Nanobody design against a Streptomyces tail assembly chaperone

The target is a tail assembly chaperone from Streptomyces, possibly just one domain of it: MASYSLDDIRAAAERKYGSTDIEVGGEAVRLLNPLRLPKARRDALLTLQEQMGKEDSDQAELLSEAIRTVAQSEKAAAKLLDEVDGDLAILAEIFGHYGESTQAGEASASQG

The starting nanobody, numbered sequentially along its chain, is: EVQLVESGGGLVQAGGSLRLSCVASGITSSMLAMAWYRQPPGNERDWVATIIKGNTFYADSVKGRFTVSRDNAKNTLYLQMNSLEPEDTATYYCWDIFLDIWGQGTLVTVSS

Folding the sequences together gives this model.
């Protein structure tokens, strides 16, 4: 029977459900995989979705707030967002890459 | 319960076109912040395109060839894929950014 260390198991989880790291000024800003987020932060994301539906919603501000919600810390988020400066195209790119790392149920790709 | 279902995949010749659909069931939102991803066989999931209300954004590899759109009345997201290349072969998934919900995918195979 194979024996696994907790460190090996943790490393495997980090590979499969790891964060999205964005380098800003030589520092990595980490956006956490949703599977790693507390329920309170997940609930905050739902509130942002509802606000996006409003006629006068500010798309860039809502996505910026989503970054604050998923970032490792408020300080890390602020560093990234200062460089982004409300650019919706950059925010879309960031979330594009973030979605690449949020796959649930690793394993084999399912064949439809 | 919220579920996303992709459809429209299939086998197509290089240079051809396909239109994928993503239908939300049980969702009360209008699918305002959605994205398409693809997972080539044996590879990681790659971002393809994003739509945020009326704004669209594309990965470099598909820009000019793919178009994402949404039909609010049908609560359906579309991906129009033109000038398909063998490298576009993948399982395509739709993703709701705020809900962090993925469909099961639809397979697109582009033959040379």
């Amino acid at each position: 029977m194979a024996s696994y260390s907790l460190d090996d198991i943790r490393a495997a989880a980090e590979r499969k459900y790891g964060s999205t790291d964005i380098e800003v000024g030589g520092e990595a800003v980490r956006l956490l995989n949703p599977l790693r987020l507390p329920k309170a932060r997940r609930d905050a994301l739902l509130t942002l979705q509802e606000q996006m539906g409003k006629e006068d919603s500010d798309q860039a501000e809502l996505l910026s707030e989503a970054i604050r919600t998923v970032a490792q810390s408020e300080k890390a988020a602020a560093k990234l967002l200062d460089e982004v400066d409300g650019d919706l195209a950059i925010l879309a790119e960031i979330f594009g890459h973030y979605g690449e790392s949020t796959q649930a149920g690793e394993a084999s790709a399912s064949q439809g | 319960e919220v579920q996303l279902v992709e459809s429209g995949g299939g086998l197509v010749q290089a240079g051809g076109s396909l239109r994928l659909s993503c239908v939300a069931s049980g969702i009360t939102s209008s699918m305002l912040a959605m994205a398409w991803y693809r997972q080539p066989p044996g590879n990681e999931r790659d971002w393809v395109a994003t739509i945020i209300k009326g704004n669209t954004f594309y990965a470099d590899s598909v820009k000019g060839r793919f178009t994402v759109s949404r039909d609010n009345a049908k609560n359906t997201l579309y991906l129009q894929m033109n000038s398909l290349e063998p490298e576009d072969t993948a399982t395509y998934y739709c993703w709701d950014i705020f809900l962090d919900i993925w469909g099961q995918g639809t397979l697109v195979t582009v033959s040379s």

The structures here are computed, and every verdict on binding is a prediction from a modeled interface, not a measurement.

The first design combines S29I, T50I, N55Y and F57N, and the calculation disfavors it against the starting nanobody, which remains the parent. In the parent, S29 in CDR1 hydrogen-bonds to the target's Q49. In CDR2, T50 grazes target A92, N55 hydrogen-bonds to target Q59 and rests on L88, and F57 covers target L88, A89 and A92. The variant cannot be placed reliably. Trading polar groups for bulk while stripping a ring from a nonpolar patch could both be costly, but the replacements cannot be judged separately.

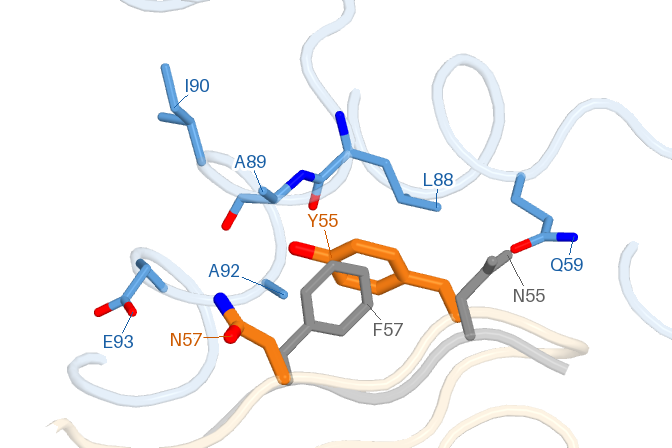
N55Y and F57N are laid onto the parent's pose near target Q59, L88, A89 and A92, with old side chains gray, new ones orange and target residues blue. Only one of the repeated predictions is pictured each time, with dashes for its possible hydrogen bonds; the text follows the consensus of the predictions, so the two can differ.

L32F, in CDR1, is predicted to impair binding greatly. The parent's leucine lies against the target's M52 and G53, while the phenylalanine version has no dependable binding mode. Glycine lets a neighbor come very close to the helix backbone, so there may be little room for a rigid ring.

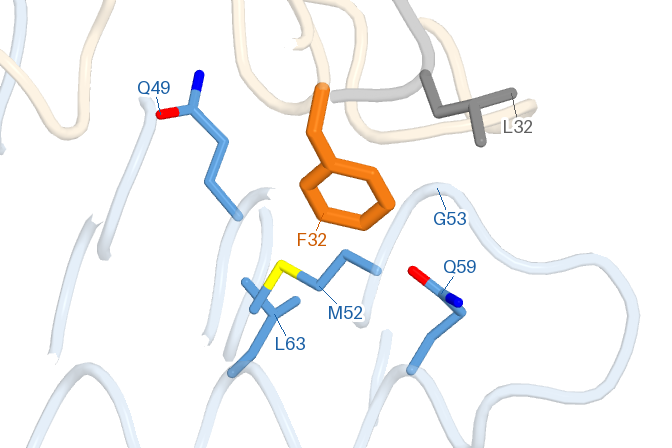
L32F is shown with target Q49, M52 and G53.

With N55M, the design is strongly disfavored by the calculation. Methionine could in principle lie against the target's L88, but it cannot reproduce asparagine's hydrogen bond to target Q59. That loss may contribute, though the variant's placement is too uncertain to tell.

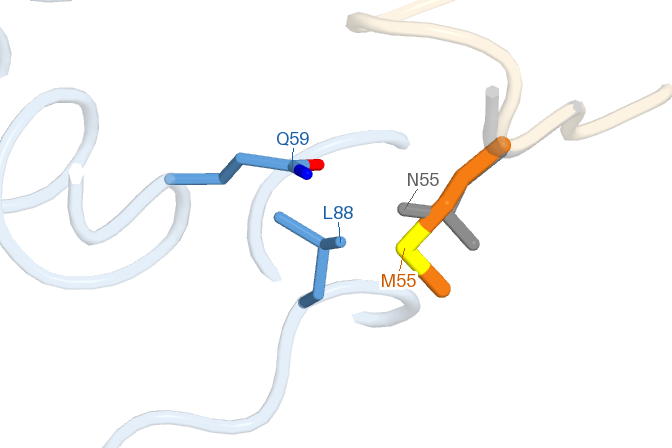
N55M is overlaid on the parent's pose beside target Q59 and L88.

The CDR2 replacement I52Y is predicted to impair binding severely. Isoleucine nestles against the target's M52, Q59 and L63, and with tyrosine the model settles on no clear arrangement. A longer side chain tipped with a hydroxyl may be hard to fit into this largely nonpolar spot with the surrounding loop unchanged.

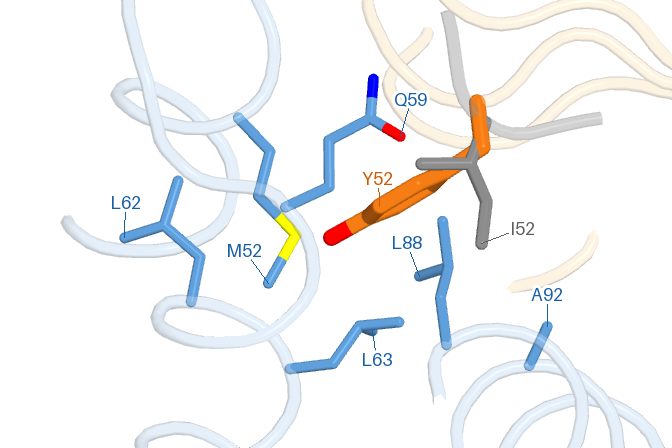
I52Y appears among target M52, Q59, L63 and L88.

L32D is predicted to improve binding greatly, and this design becomes the parent. Aspartate keeps the contact with target M52 but gives up the one with G53, and the binder's K53 gains a hydrogen bond to the backbone of target M52. No salt bridge appears. One reading is that the shorter side chain lets the neighboring CDR2 loop seat better, which would also fit the result with phenylalanine.

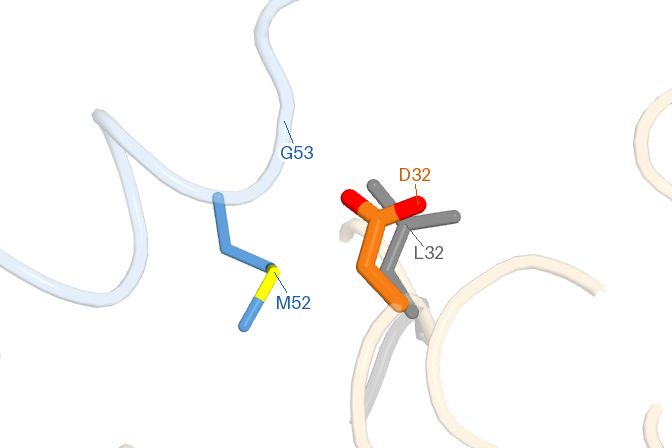
L32D is drawn next to target M52 and G53.

Next come D32N, I52T, F98Y and I101F together, which the calculation heavily disfavors. In the parent, D32 touches target M52, I52 meets target M52, Q59 and L63, and F98 in CDR3 sits among target L48, Q49, M52 and L63. The binder's I101 has no lasting contact. The new complex is poorly defined. Adding hydroxyls at two mostly nonpolar sites is a plausible cost, but no single replacement can be blamed.

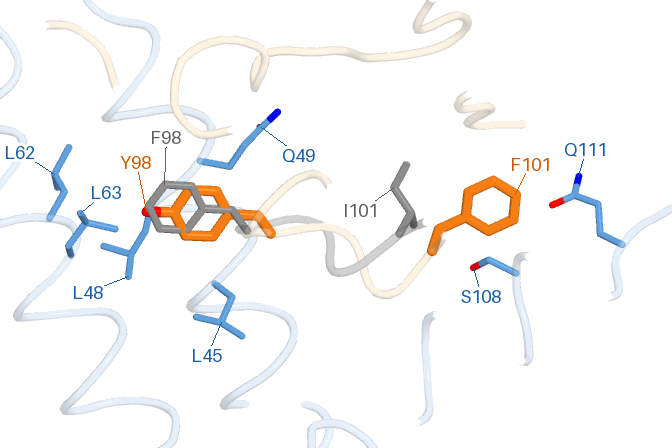
F98Y and I101F are superimposed on the parent's pose near target L48, Q49, L63 and S108.

Combining S30T, K53R, F57Y and F98W is also predicted to impair binding substantially. The binder's S30 only brushes target Q49, but K53 hydrogen-bonds to target S57 and the backbone of M52 and K54, and both phenylalanines cover hydrophobic patches. Each replacement is chemically conservative, yet all add bulk. A snug interface might not absorb that, although the model offers no trustworthy pose to check.

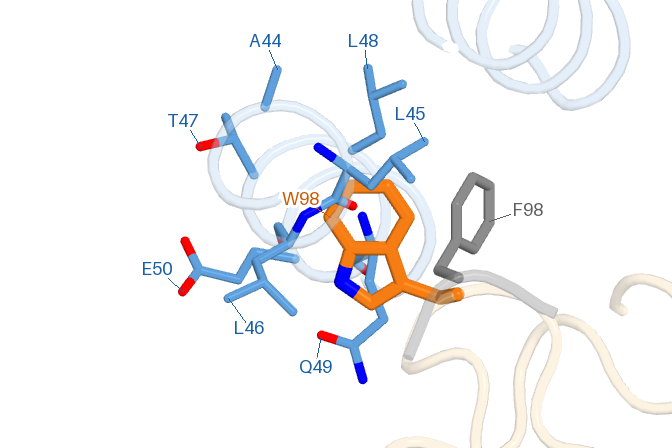
F98W is placed on the parent's pose beside target L45, L48 and Q49.

The calculation strongly disfavors I52F. The isoleucine's fit against target M52, Q59 and L63 gives way to an unresolved complex. Phenylalanine lacks tyrosine's hydroxyl, so that group alone is unlikely to explain the earlier result. The loop in its present form may not accommodate a ring.

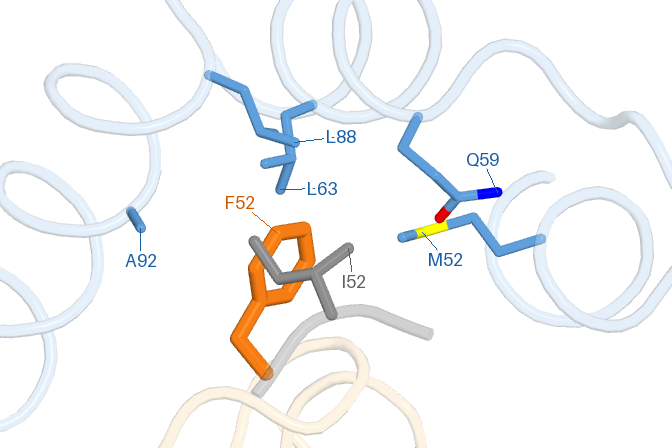
I52F is shown among target M52, Q59, L63, L88 and A92.

For K53Y, the prediction is greatly impaired binding. The binder's lysine lays its chain along target M52 and Q59 and hydrogen-bonds to S57 and the backbone of M52 and K54, where a target helix ends. An amino group on a flexible stalk suits the exposed carbonyls of a helix end. Tyrosine probably cannot serve all those partners, and the variant has no secure placement.

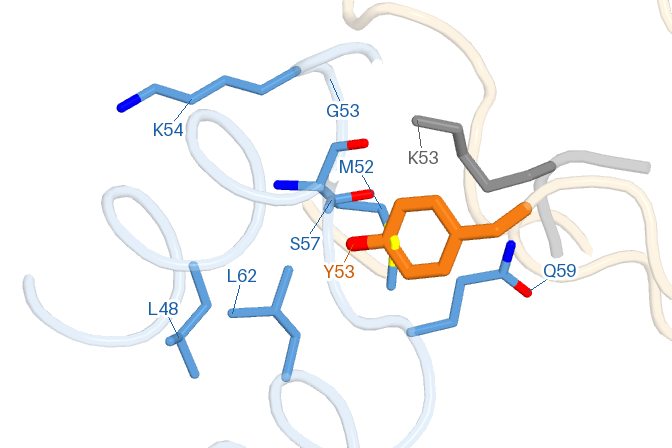
K53Y is overlaid on the parent's pose near target M52, K54, S57 and Q59.

F98L is disfavored by a wide margin in the calculation. The parent's ring spans the target's L48, Q49, M52 and L63, whereas the leucine design is not convincingly docked. Leucine is still hydrophobic, so the likely shortfall is in size and shape for filling this hollow.

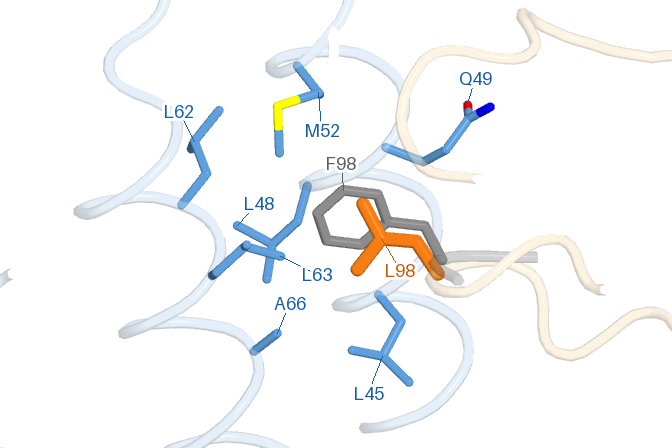
F98L is drawn with target L48, Q49, M52 and L63.

N55D is predicted to impair binding sharply. Aspartate has nearly the shape of the asparagine that meets target Q59 and L88, but it is charged and cannot donate a side-chain hydrogen bond. That may matter while CDR2 sits as it does in this parent, though the variant's own contacts are uncertain.

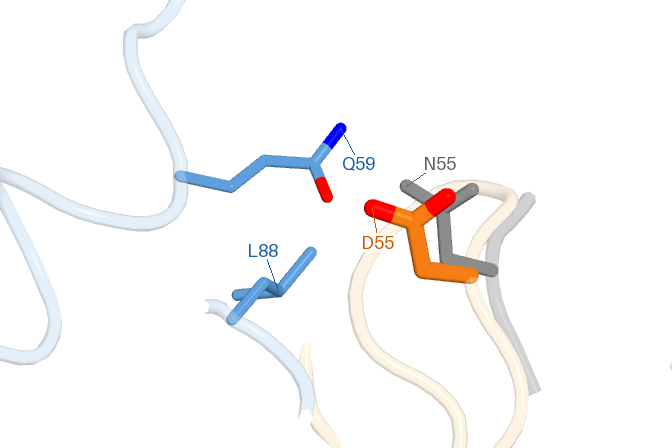
N55D is laid onto the parent's pose next to target Q59 and L88.

A design carrying S30A, I52P, F57M and L99G is strongly disfavored by the calculation. The replacements alter S30's faint contact with target Q49, I52's with target M52, Q59 and L63, F57's with target L88, A89 and A92, and L99's with Q49. No reliable complex emerges. Proline restricts a backbone and glycine loosens it, so loop shape may suffer along with packing, but the effects are entangled.

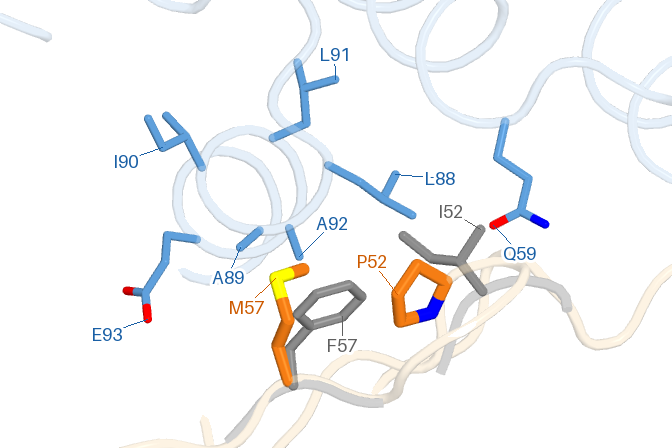
I52P and F57M are superimposed on the parent's pose near target Q59, L88, A89 and A92.

W95F, at the base of CDR3, is predicted to impair binding greatly. Tryptophan lies against the target's Y98 and G99, and with phenylalanine the binding mode becomes doubtful. Glycine leaves a flat stretch of helix exposed, which the broader ring system probably covers better.

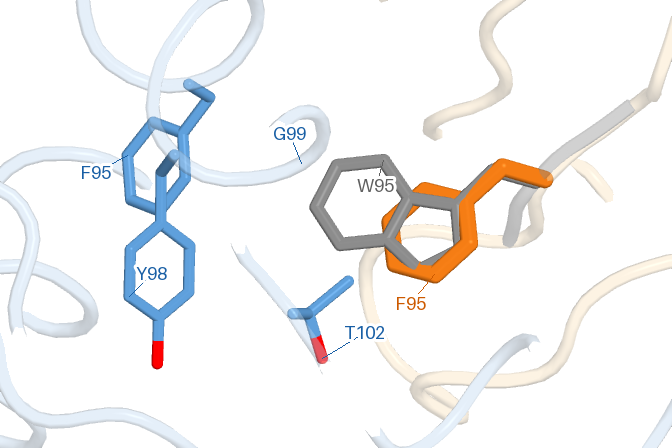
Binder W95F is placed on the parent's pose beside target F95, Y98 and G99.

Making D32I, T50Q, I52Q and N55F at once gives a design the calculation heavily disfavors. It puts a leucine-sized residue back beside target M52, polar amides near target A92 and L63, and a ring where the binder hydrogen-bonded to Q59. Any of these could be unhelpful, and without a credible pose they cannot be told apart.

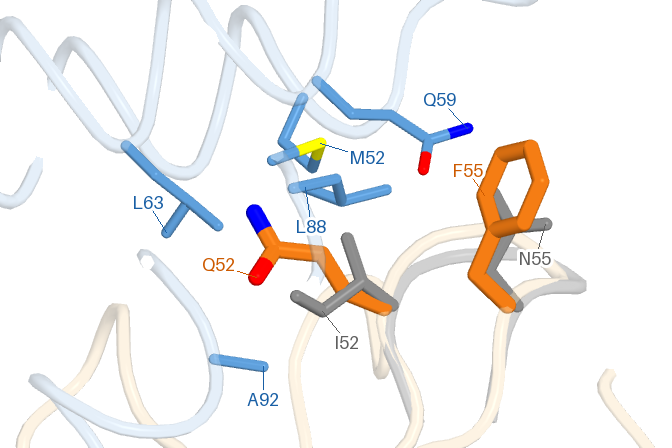
I52Q and N55F are overlaid on the parent's pose near target M52, Q59, L63 and L88.

N55L is predicted to impair binding by a large amount. Leucine is close to asparagine in size and might suit target L88, but it offers nothing polar to target Q59, and the model cannot position the variant with confidence. As with methionine, a hydrophobic side chain seems a poor trade here.

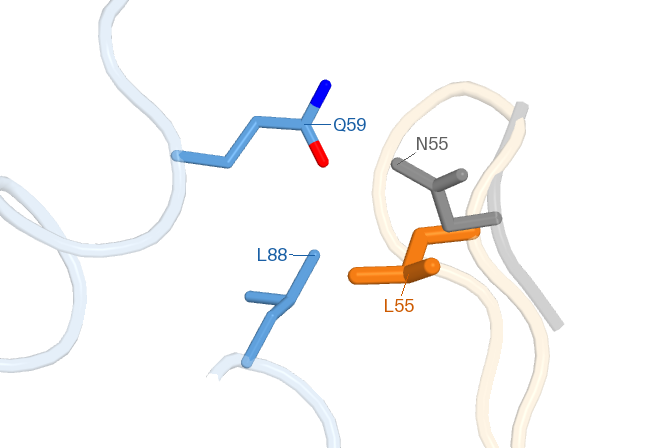
N55L is laid onto the parent's pose by target Q59 and L88.

The calculation comes down hard against F57L. Phenylalanine stretches over the target's L88, A89 and A92, while the leucine variant finds no well-defined seat. The small alanines leave a shallow surface that a flat ring probably covers better than a branched chain.

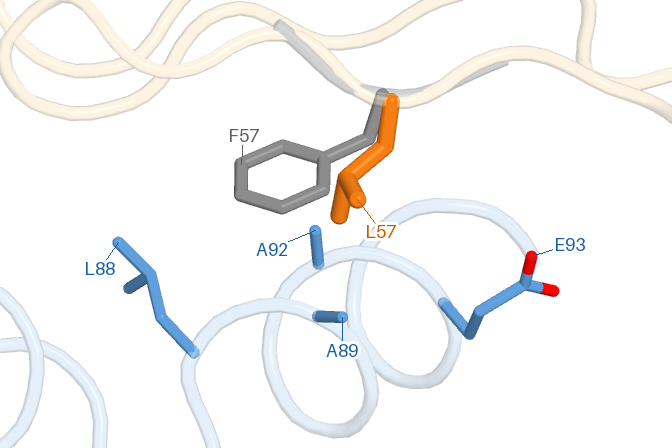
F57L is superimposed on the parent's pose over target L88, A89 and A92.

S30E, in CDR1, is predicted to impair binding markedly. Serine and glutamate both just skim the target's Q49, so the contacts do not explain this large drop.

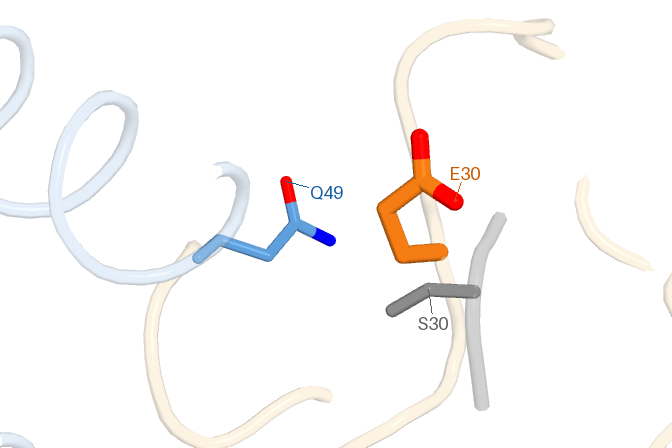
S30E is shown beside target Q49.

D100L, in CDR3, is predicted to improve binding and gives the new parent. Aspartate touches only target P34, whereas leucine also reaches target L45 and Y98, nonpolar company that presumably suits it better than a carboxylate. Elsewhere, the binder's D96 gains a hydrogen bond to target Q49, its S30 settles against that glutamine, and its L99 meets target L46.

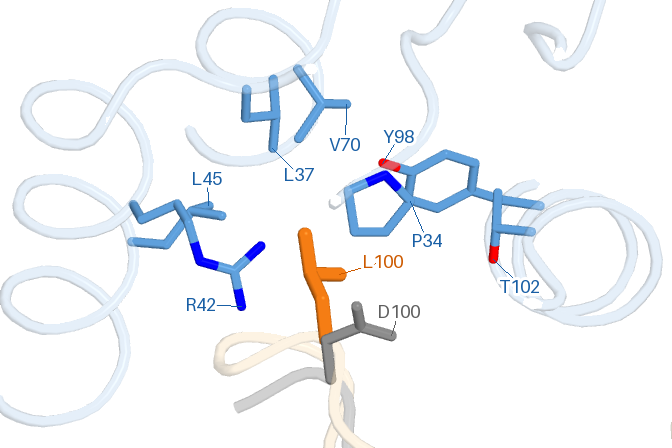
Binder D100L is drawn with target P34, L45 and Y98.

S29N, I52F, G54N and N55D together are favored by the calculation, and all are kept. Where I52 touches target Q59 and L63, F52 lies among target L63, L88, L91 and A92, and the binder's T50 closes onto A92. D55 loses the hydrogen bond to target Q59 and only grazes Q59 and L88. The binder's N29 comes within faint reach of target Q49, N54 makes no steady contact, and S30 loses its packing against Q49.

I52F and N55D were each strongly disfavored alone, so context matters. CDR2 may now sit differently, letting the ring reach deeper and making the Q59 bond dispensable. However, the parent has also acquired D100L since those tests, and no single replacement can take the credit.

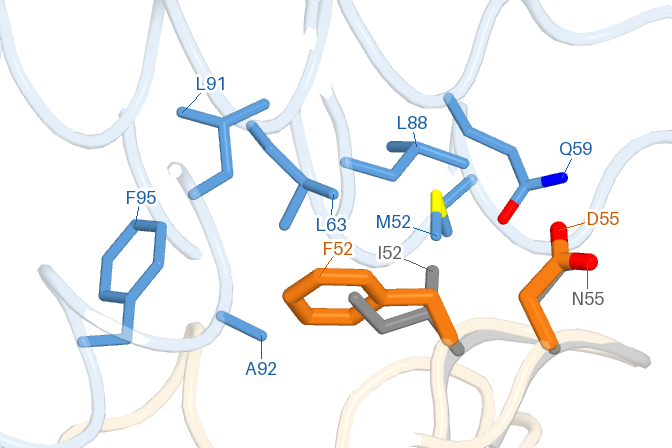
I52F and N55D are shown with target Q59, L63, L88, L91 and A92.

That design is the best overall. It carries S29N, L32D, I52F, G54N, N55D and D100L, has a confidently modeled interface, and is predicted to bind far better than the starting nanobody.

Its sequence is: EVQLVESGGGLVQAGGSLRLSCVASGITNSMDAMAWYRQPPGNERDWVATIFKNDTFYADSVKGRFTVSRDNAKNTLYLQMNSLEPEDTATYYCWDIFLLIWGQGTLVTVSS

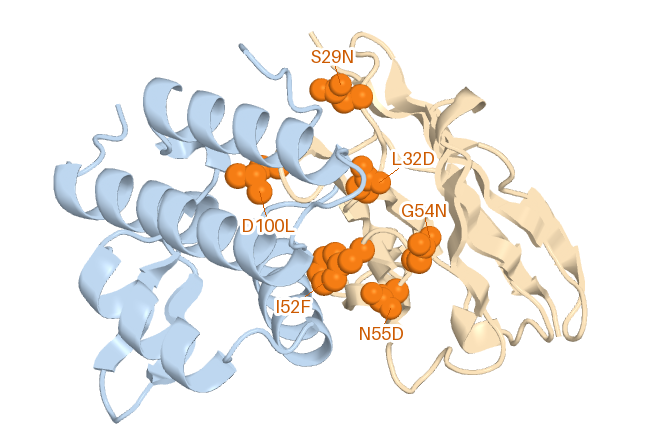
The whole final complex shows the target in pale blue and the binder in pale orange, with side chains that differ from the start as orange spheres.

For this target, the predictions favor broad hydrophobic side chains laid across its helices. They favor binder F98 in the hollow around target L48, M52 and L63, F57 over target L88, A89 and A92, W95 against target Y98 and G99, and leucine at 100 among target P34, L45 and Y98. Framework residues Y37 and W47 add packing and hydrogen bonds around target G96 and E100, though neither was varied.

At the helix end around target M52, the predictions favor lysine at binder position 53 and aspartate, rather than leucine or phenylalanine, at 32. They disfavor shrinking the aromatics at binder 57, 95 and 98, putting hydrophobic residues at 55, and placing glutamate at 30. Binder positions 52 and 55 are best considered together with their surroundings: isoleucine and asparagine are preferred over every single replacement tried, while phenylalanine and aspartate are favored only as part of the final combination.